Designing a nanobody against the D-alanyl carrier protein of Arachnia

A tyrosine sits on a helical face of the target, the D-alanyl carrier protein from Arachnia, with hydrophobic side chains and glutamates around it. It offers a binder both a ring to pack against and a hydroxyl to hydrogen-bond with. Every structure and outcome here is computed, and none has been confirmed by experiment.

The target sequence is: MKAKVSSLLVGVCGTEEILAEPDLDLFEAGLMDSMGFVELLYGLETELDVVISPTEVDRDDVSTLNKIVALVSERS

The starting nanobody is: QLQLVESGGGLVQAGGSMRLSCAASRNETLFLRGWHRQAPGKQRELVAKIFRDETRYADSVKGRFTISRDNTKNTVYLQMNSLKVEDTAVYYCAAFDLENLGLYWGQGTQVTVSS

Residues are numbered sequentially along each chain, without an antibody scheme. The tyrosine is target Y42, and binder L32, G34, H36, A94 and L103 gather around it. The binder's variable loops, CDR1, CDR2 and CDR3, all reach target M35, while binder K49 forms a salt bridge with target E39. Each mutant is made from the best binder so far, called the parent, and compared with it.

Following F51Q in CDR2 and F96L in CDR3, the nanobody is predicted to bind more weakly. In the parent, F51 lies against target M35 and E39, and binder F96 covers a hydrophobic patch of target V38, L41 and P54. Leucine may be too small for that patch, but the mutant cannot be placed reliably on the target, and the pair does not isolate either mutation.

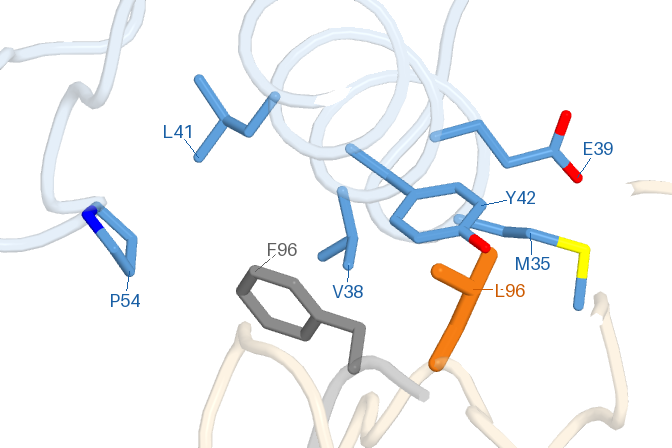
F96L is shown near target M35, V38, L41, Y42 and P54, with the old side chain gray, the new one orange and target residues blue. Each close-up shows one of several predicted models, with close polar atoms joined by dashes; the text counts only contacts that most of the models share.

Here F96L is examined with L101P, also in CDR3, and predicted binding is diminished. The parent's F96 and L101 both touch target P54, so both mutations bear on the same edge of the site. The mutant's contacts are uncertain. Suspicion falls on F96L, which it shares with the previous mutant, and the starting design remains the parent.

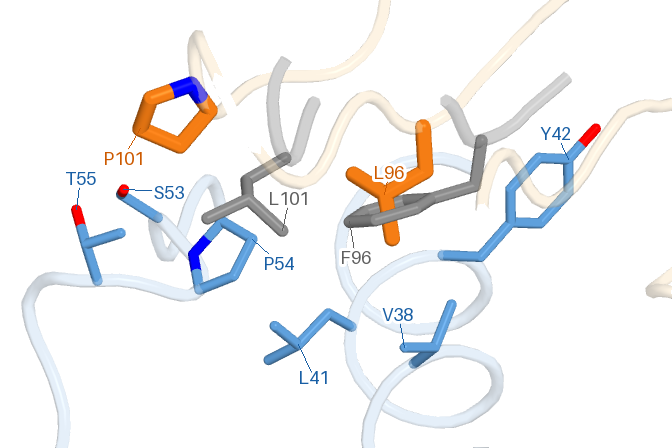
F96L and L101P are shown with target V38, L41, Y42 and P54.

Checked in silico, F51Q with L98K in CDR3 looks like a large downgrade. Binder F51 and L98 both rest on target M35, and L98 also meets target V38. The pair replaces two hydrophobic side chains with a polar and a charged one, and no trustworthy binding geometry emerges to show which matters more.

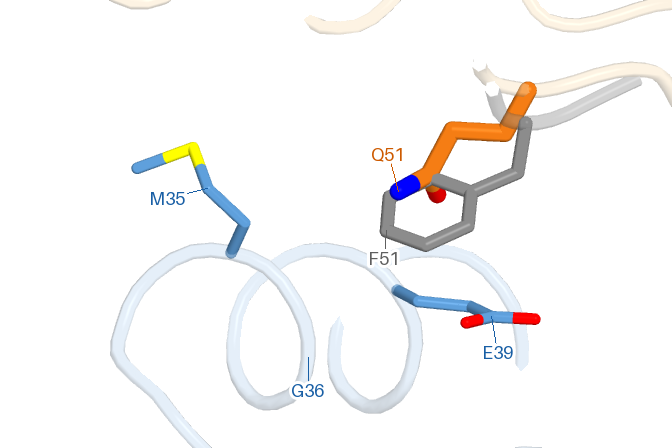
F51Q is overlaid on the parent's pose beside target M35, G36 and E39.

If L98K goes ahead alone, the parent is expected to remain the better binder by far. This mutation is therefore enough for a large loss without F51Q. The lysine cannot be located with confidence, but target M35 and V38 would offer its charge no partner, and the leucine may also help hold CDR3 in shape.

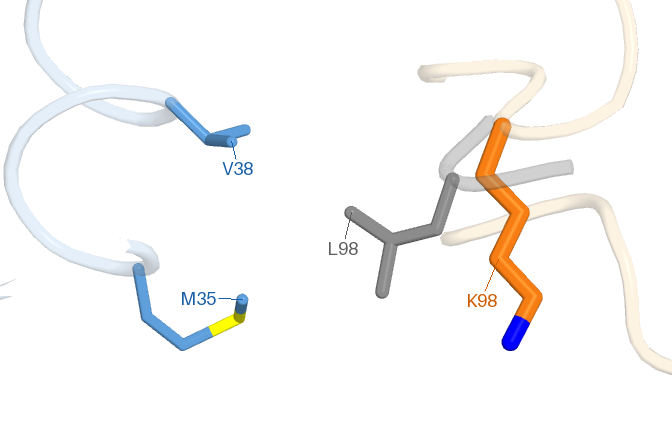
L98K is overlaid on the parent's pose beside target M35 and V38.

After F51Q and L101P together, the binder is predicted to bind tighter. Binder Q51 gives up the ring's packing against target E39, but stays against target M35 and adds a hydrogen bond to its backbone. Binder P101 keeps the contact with target P54 and may stiffen CDR3. Elsewhere, binder R56 gains a salt bridge to target E39, binder R44 loses one to target D49, and binder L98 leaves target M35.

The credit cannot be divided between the two mutations. Both have already appeared in losing pairs, which shows why a poor pair need not condemn each member. This mutant becomes the parent.

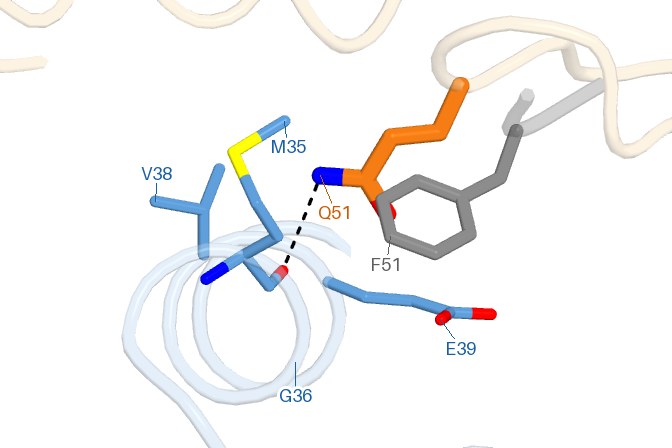
F51Q is shown with target M35, G36, V38 and E39.

Following F31D in CDR1, the modelled nanobody binds more strongly. Binder F31 touches target M35 in the starting design but has no stable contact in this parent, whereas D31 settles against target V38. No salt bridge appears, so a plausible reading is that a small polar residue suits this rim better than an idle hydrophobic ring. F31D is carried forward.

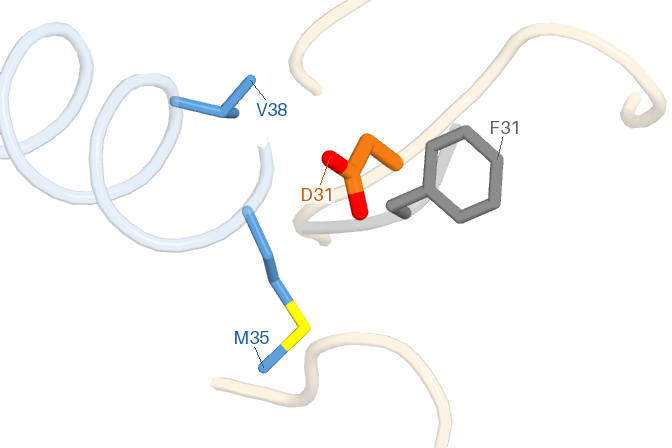
F31D is shown with target M35 and V38.

Here G102E in CDR3 is examined, and it sharply diminishes predicted binding. Binder G102 has no lasting contact with the target and the mutant has no dependable placement, so contacts do not explain the loss. The loop may need a backbone conformation that glycine adopts easily, or the acidic site may repel the new charge.

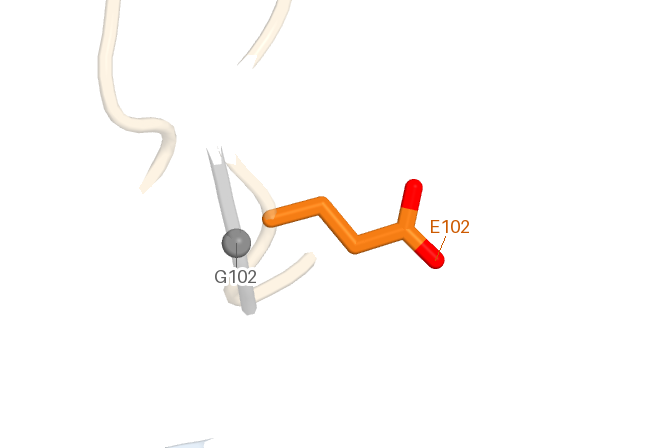
G102E is shown with no target residue near enough to draw.

Checked in silico, Q51F with R52L in CDR2 looks like a major downgrade. Both positions still lie against target M35, but phenylalanine cannot make the glutamine's hydrogen bond to the target backbone. Target V38 also trades its contact with binder D31 for one with binder L32. Extra hydrophobic surface seems a poor substitute for that bond, although removing the arginine may contribute too.

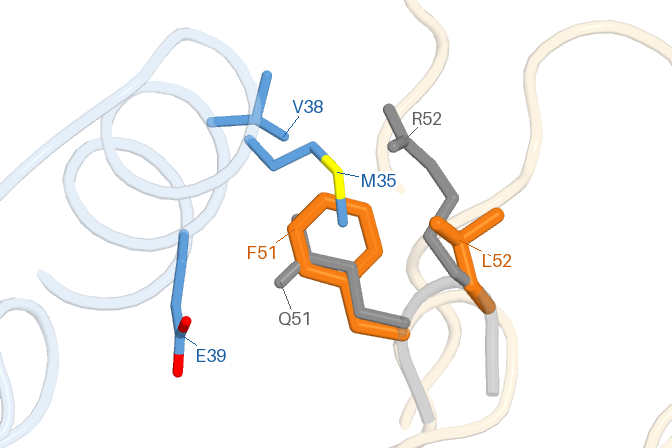
Q51F and R52L are shown with target M35, V38 and E39.

If L32E in CDR1 and R56W in CDR2 go ahead, the parent is predicted to be much the better binder. Its L32 nestles against target E39 and Y42, and its R56 pairs with target E39. The mutant's geometry is unresolved, but the chemistry suggests a double penalty: the target glutamate would lose a positive partner and gain a negative neighbor.

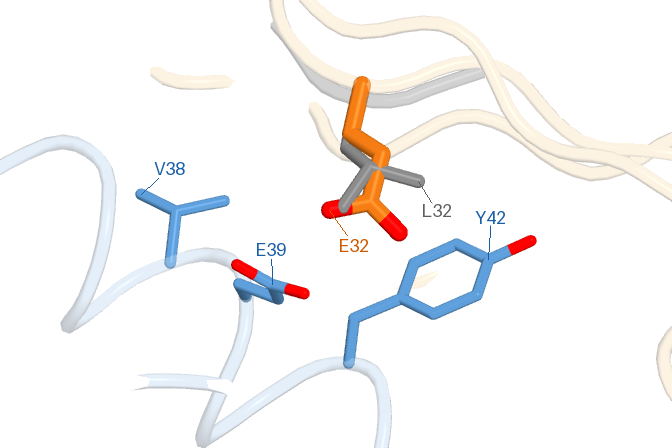
L32E is overlaid on the parent's pose beside target V38, E39 and Y42.

After G34H in CDR1 and F96Y, the binder is expected to bind far more loosely. Binder G34 only grazes target Y42, while binder F96 occupies the patch of target V38, L41 and P54. Histidine could crowd the target tyrosine, and the new hydroxyl at binder position 96 could be buried without a partner. Without a reliable model of this complex, both remain inferences.

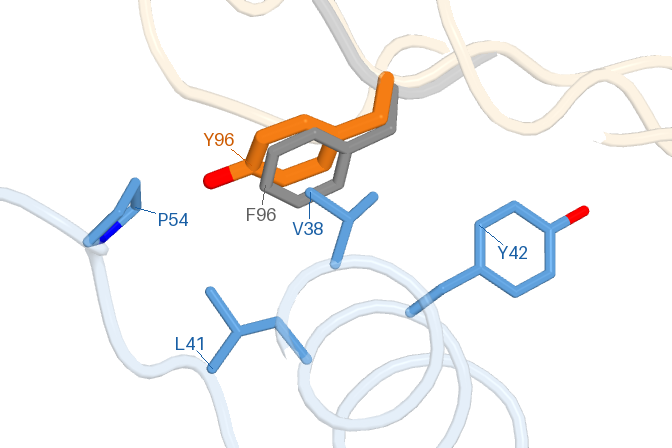
F96Y is overlaid on the parent's pose beside target V38, L41, Y42 and P54.

Following R52G in CDR2 and L103V in CDR3, the nanobody is predicted to bind more strongly. Binder R52 rests on target M35, which glycine hardly reaches. Binder V103 keeps the leucine's contacts with target Y42 and E45, adds target T46, and hydrogen-bonds through its backbone to E45. Binder F96 also shifts from target P54 to Y42.

The shorter valine may let CDR3 sit closer to the helix. The new contacts point that way, though neither mutation is tested alone. Both pass into the new parent.

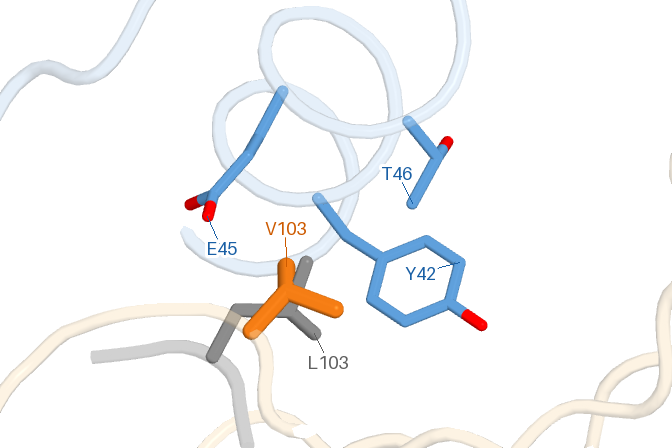
L103V is shown with target Y42, E45 and T46.

Here L98K is examined in the new parent, and computed binding is diminished. Binder L98 now only brushes target V38, and lysine finds no consistent contact. The telling changes lie elsewhere: binder F96 leaves target Y42, and binder V103 loses its hydrogen bond to target E45. This fits the idea that the leucine supports the loop even when it scarcely meets the target.

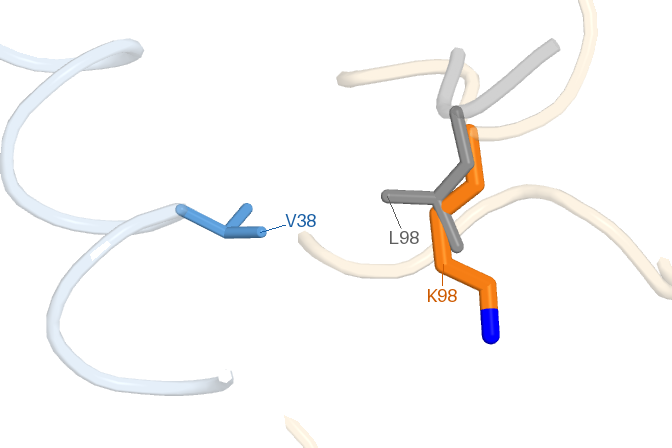
L98K is shown with target V38.

Checked in silico, F96L alone looks like a downgrade. The phenylalanine spans target V38, L41 and Y42, whereas leucine reaches only V38, and binder P101 comes away from target P54. New packing of binder R56 against target E39 and binder L98 against target V38 does not compensate. With the mutation isolated, it appears that the patch needs the ring's reach as well as its hydrophobicity.

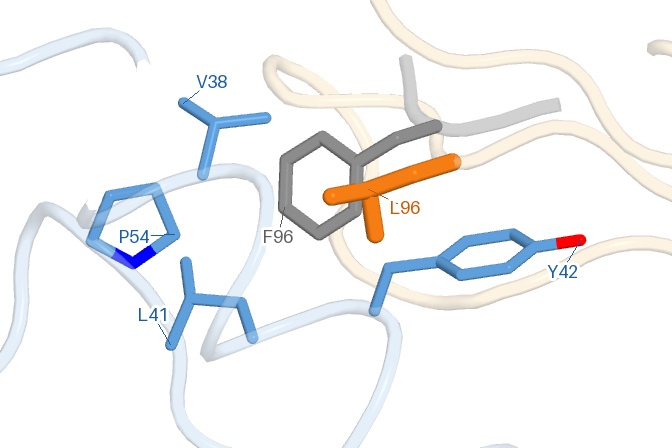
F96L is shown with target V38, L41, Y42 and P54.

If L30G in CDR1 and N100L in CDR3 go ahead, the parent is expected to stay the better binder. Neither original residue holds a contact with the target. G30 makes none either, and L100 just skims target P54. Around them, binder L32, F96 and L98 pick up target V38, P54 and F37 respectively, while binder D31 loses target V38 and binder P101 loses target P54. This reshuffling does not clearly account for the loss.

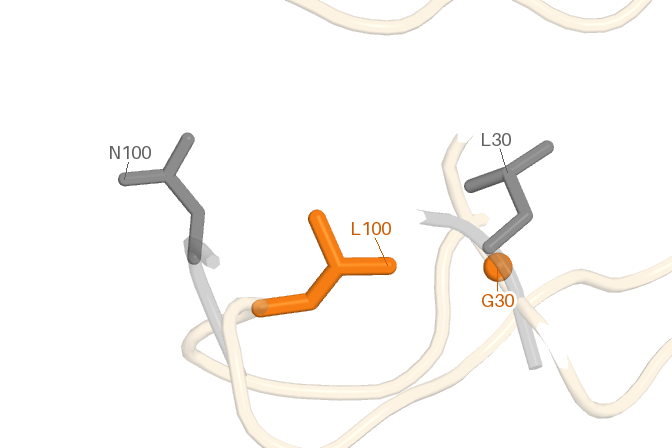
N100L and L30G are shown with no target residue near enough to draw.

After L98K and N100L, the binder is predicted to bind much more loosely. In the parent these positions contribute only a glancing contact between binder L98 and target V38, and the mutant yields no convincing bound arrangement. Disturbance of CDR3 is a reasonable guess, given the effect of L98K alone.

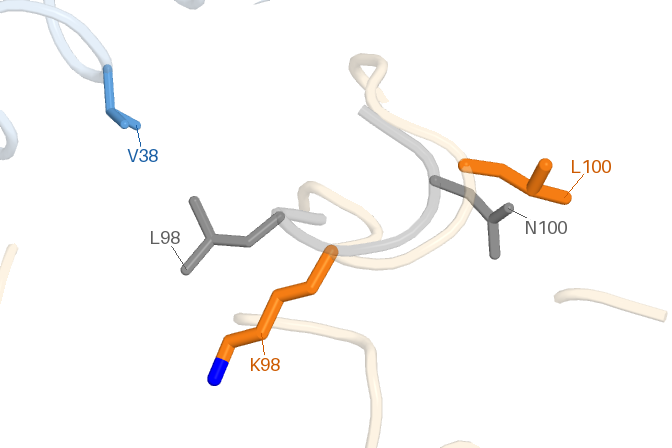
L98K and N100L are overlaid on the parent's pose beside target V38.

Following Q51H and V103H, the modelled nanobody binds far more weakly. Both parent residues combine packing with a hydrogen bond, Q51 at target M35 and V103 along target Y42, E45 and T46. Where the histidines would sit is uncertain. Their rigid rings may miss the glutamine's bonding geometry and overfill the valine's space, and the parent is retained.

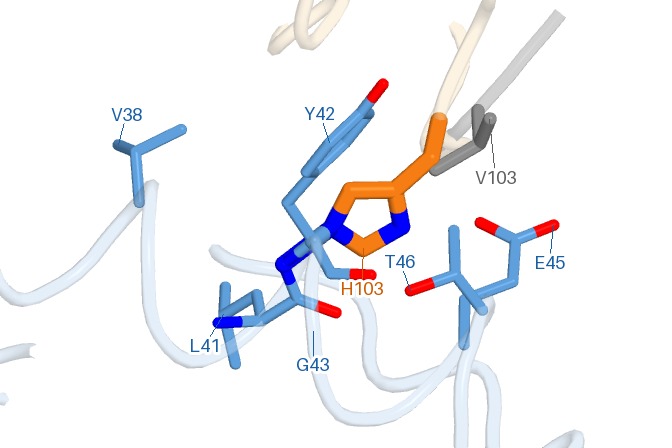
V103H is shown with target V38, L41, Y42, E45 and T46.

The best design overall carries F31D, F51Q, R52G, L101P and L103V. It is predicted to bind far better than the starting nanobody, with moderate confidence in the modelled interface.

Its sequence is: QLQLVESGGGLVQAGGSMRLSCAASRNETLDLRGWHRQAPGKQRELVAKIQGDETRYADSVKGRFTISRDNTKNTVYLQMNSLKVEDTAVYYCAAFDLENPGVYWGQGTQVTVSS

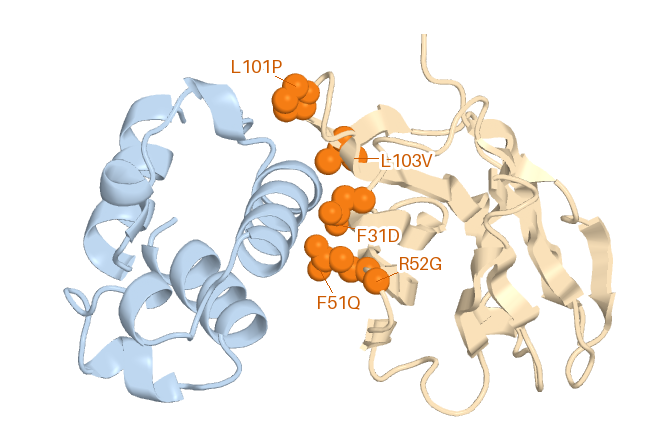
The whole final complex shows the target in pale blue, the binder in pale orange and the side chains that differ from the start as orange spheres.

The predictions favor a binder that encloses target Y42 with nonpolar side chains at L32, A94, F96 and V103, plus a hydrogen bond from framework H36. Binder position 96 does best as phenylalanine, which also covers target V38 and L41, and position 103 as a compact valine whose backbone reaches target E45. Target E39 is met by positive charges at binder K49 and R56, and target M35 by a hydrogen-bonding glutamine at binder position 51. At the rim, binder D31, P101 and W105 lie against target V38, P54 and T46 respectively. Several of these preferences rest on paired mutations, and those for binder H36, K49, A94 and W105 on modelled contacts alone.

The predictions also favor keeping binder L98 and G102, however little they touch the target. They argue against leucine at binder position 96, lysine at 98 and glutamate at 102, and more tentatively against an acid at 32, losing the charge at 56, or histidine at 34 or 103 beside the target's tyrosine.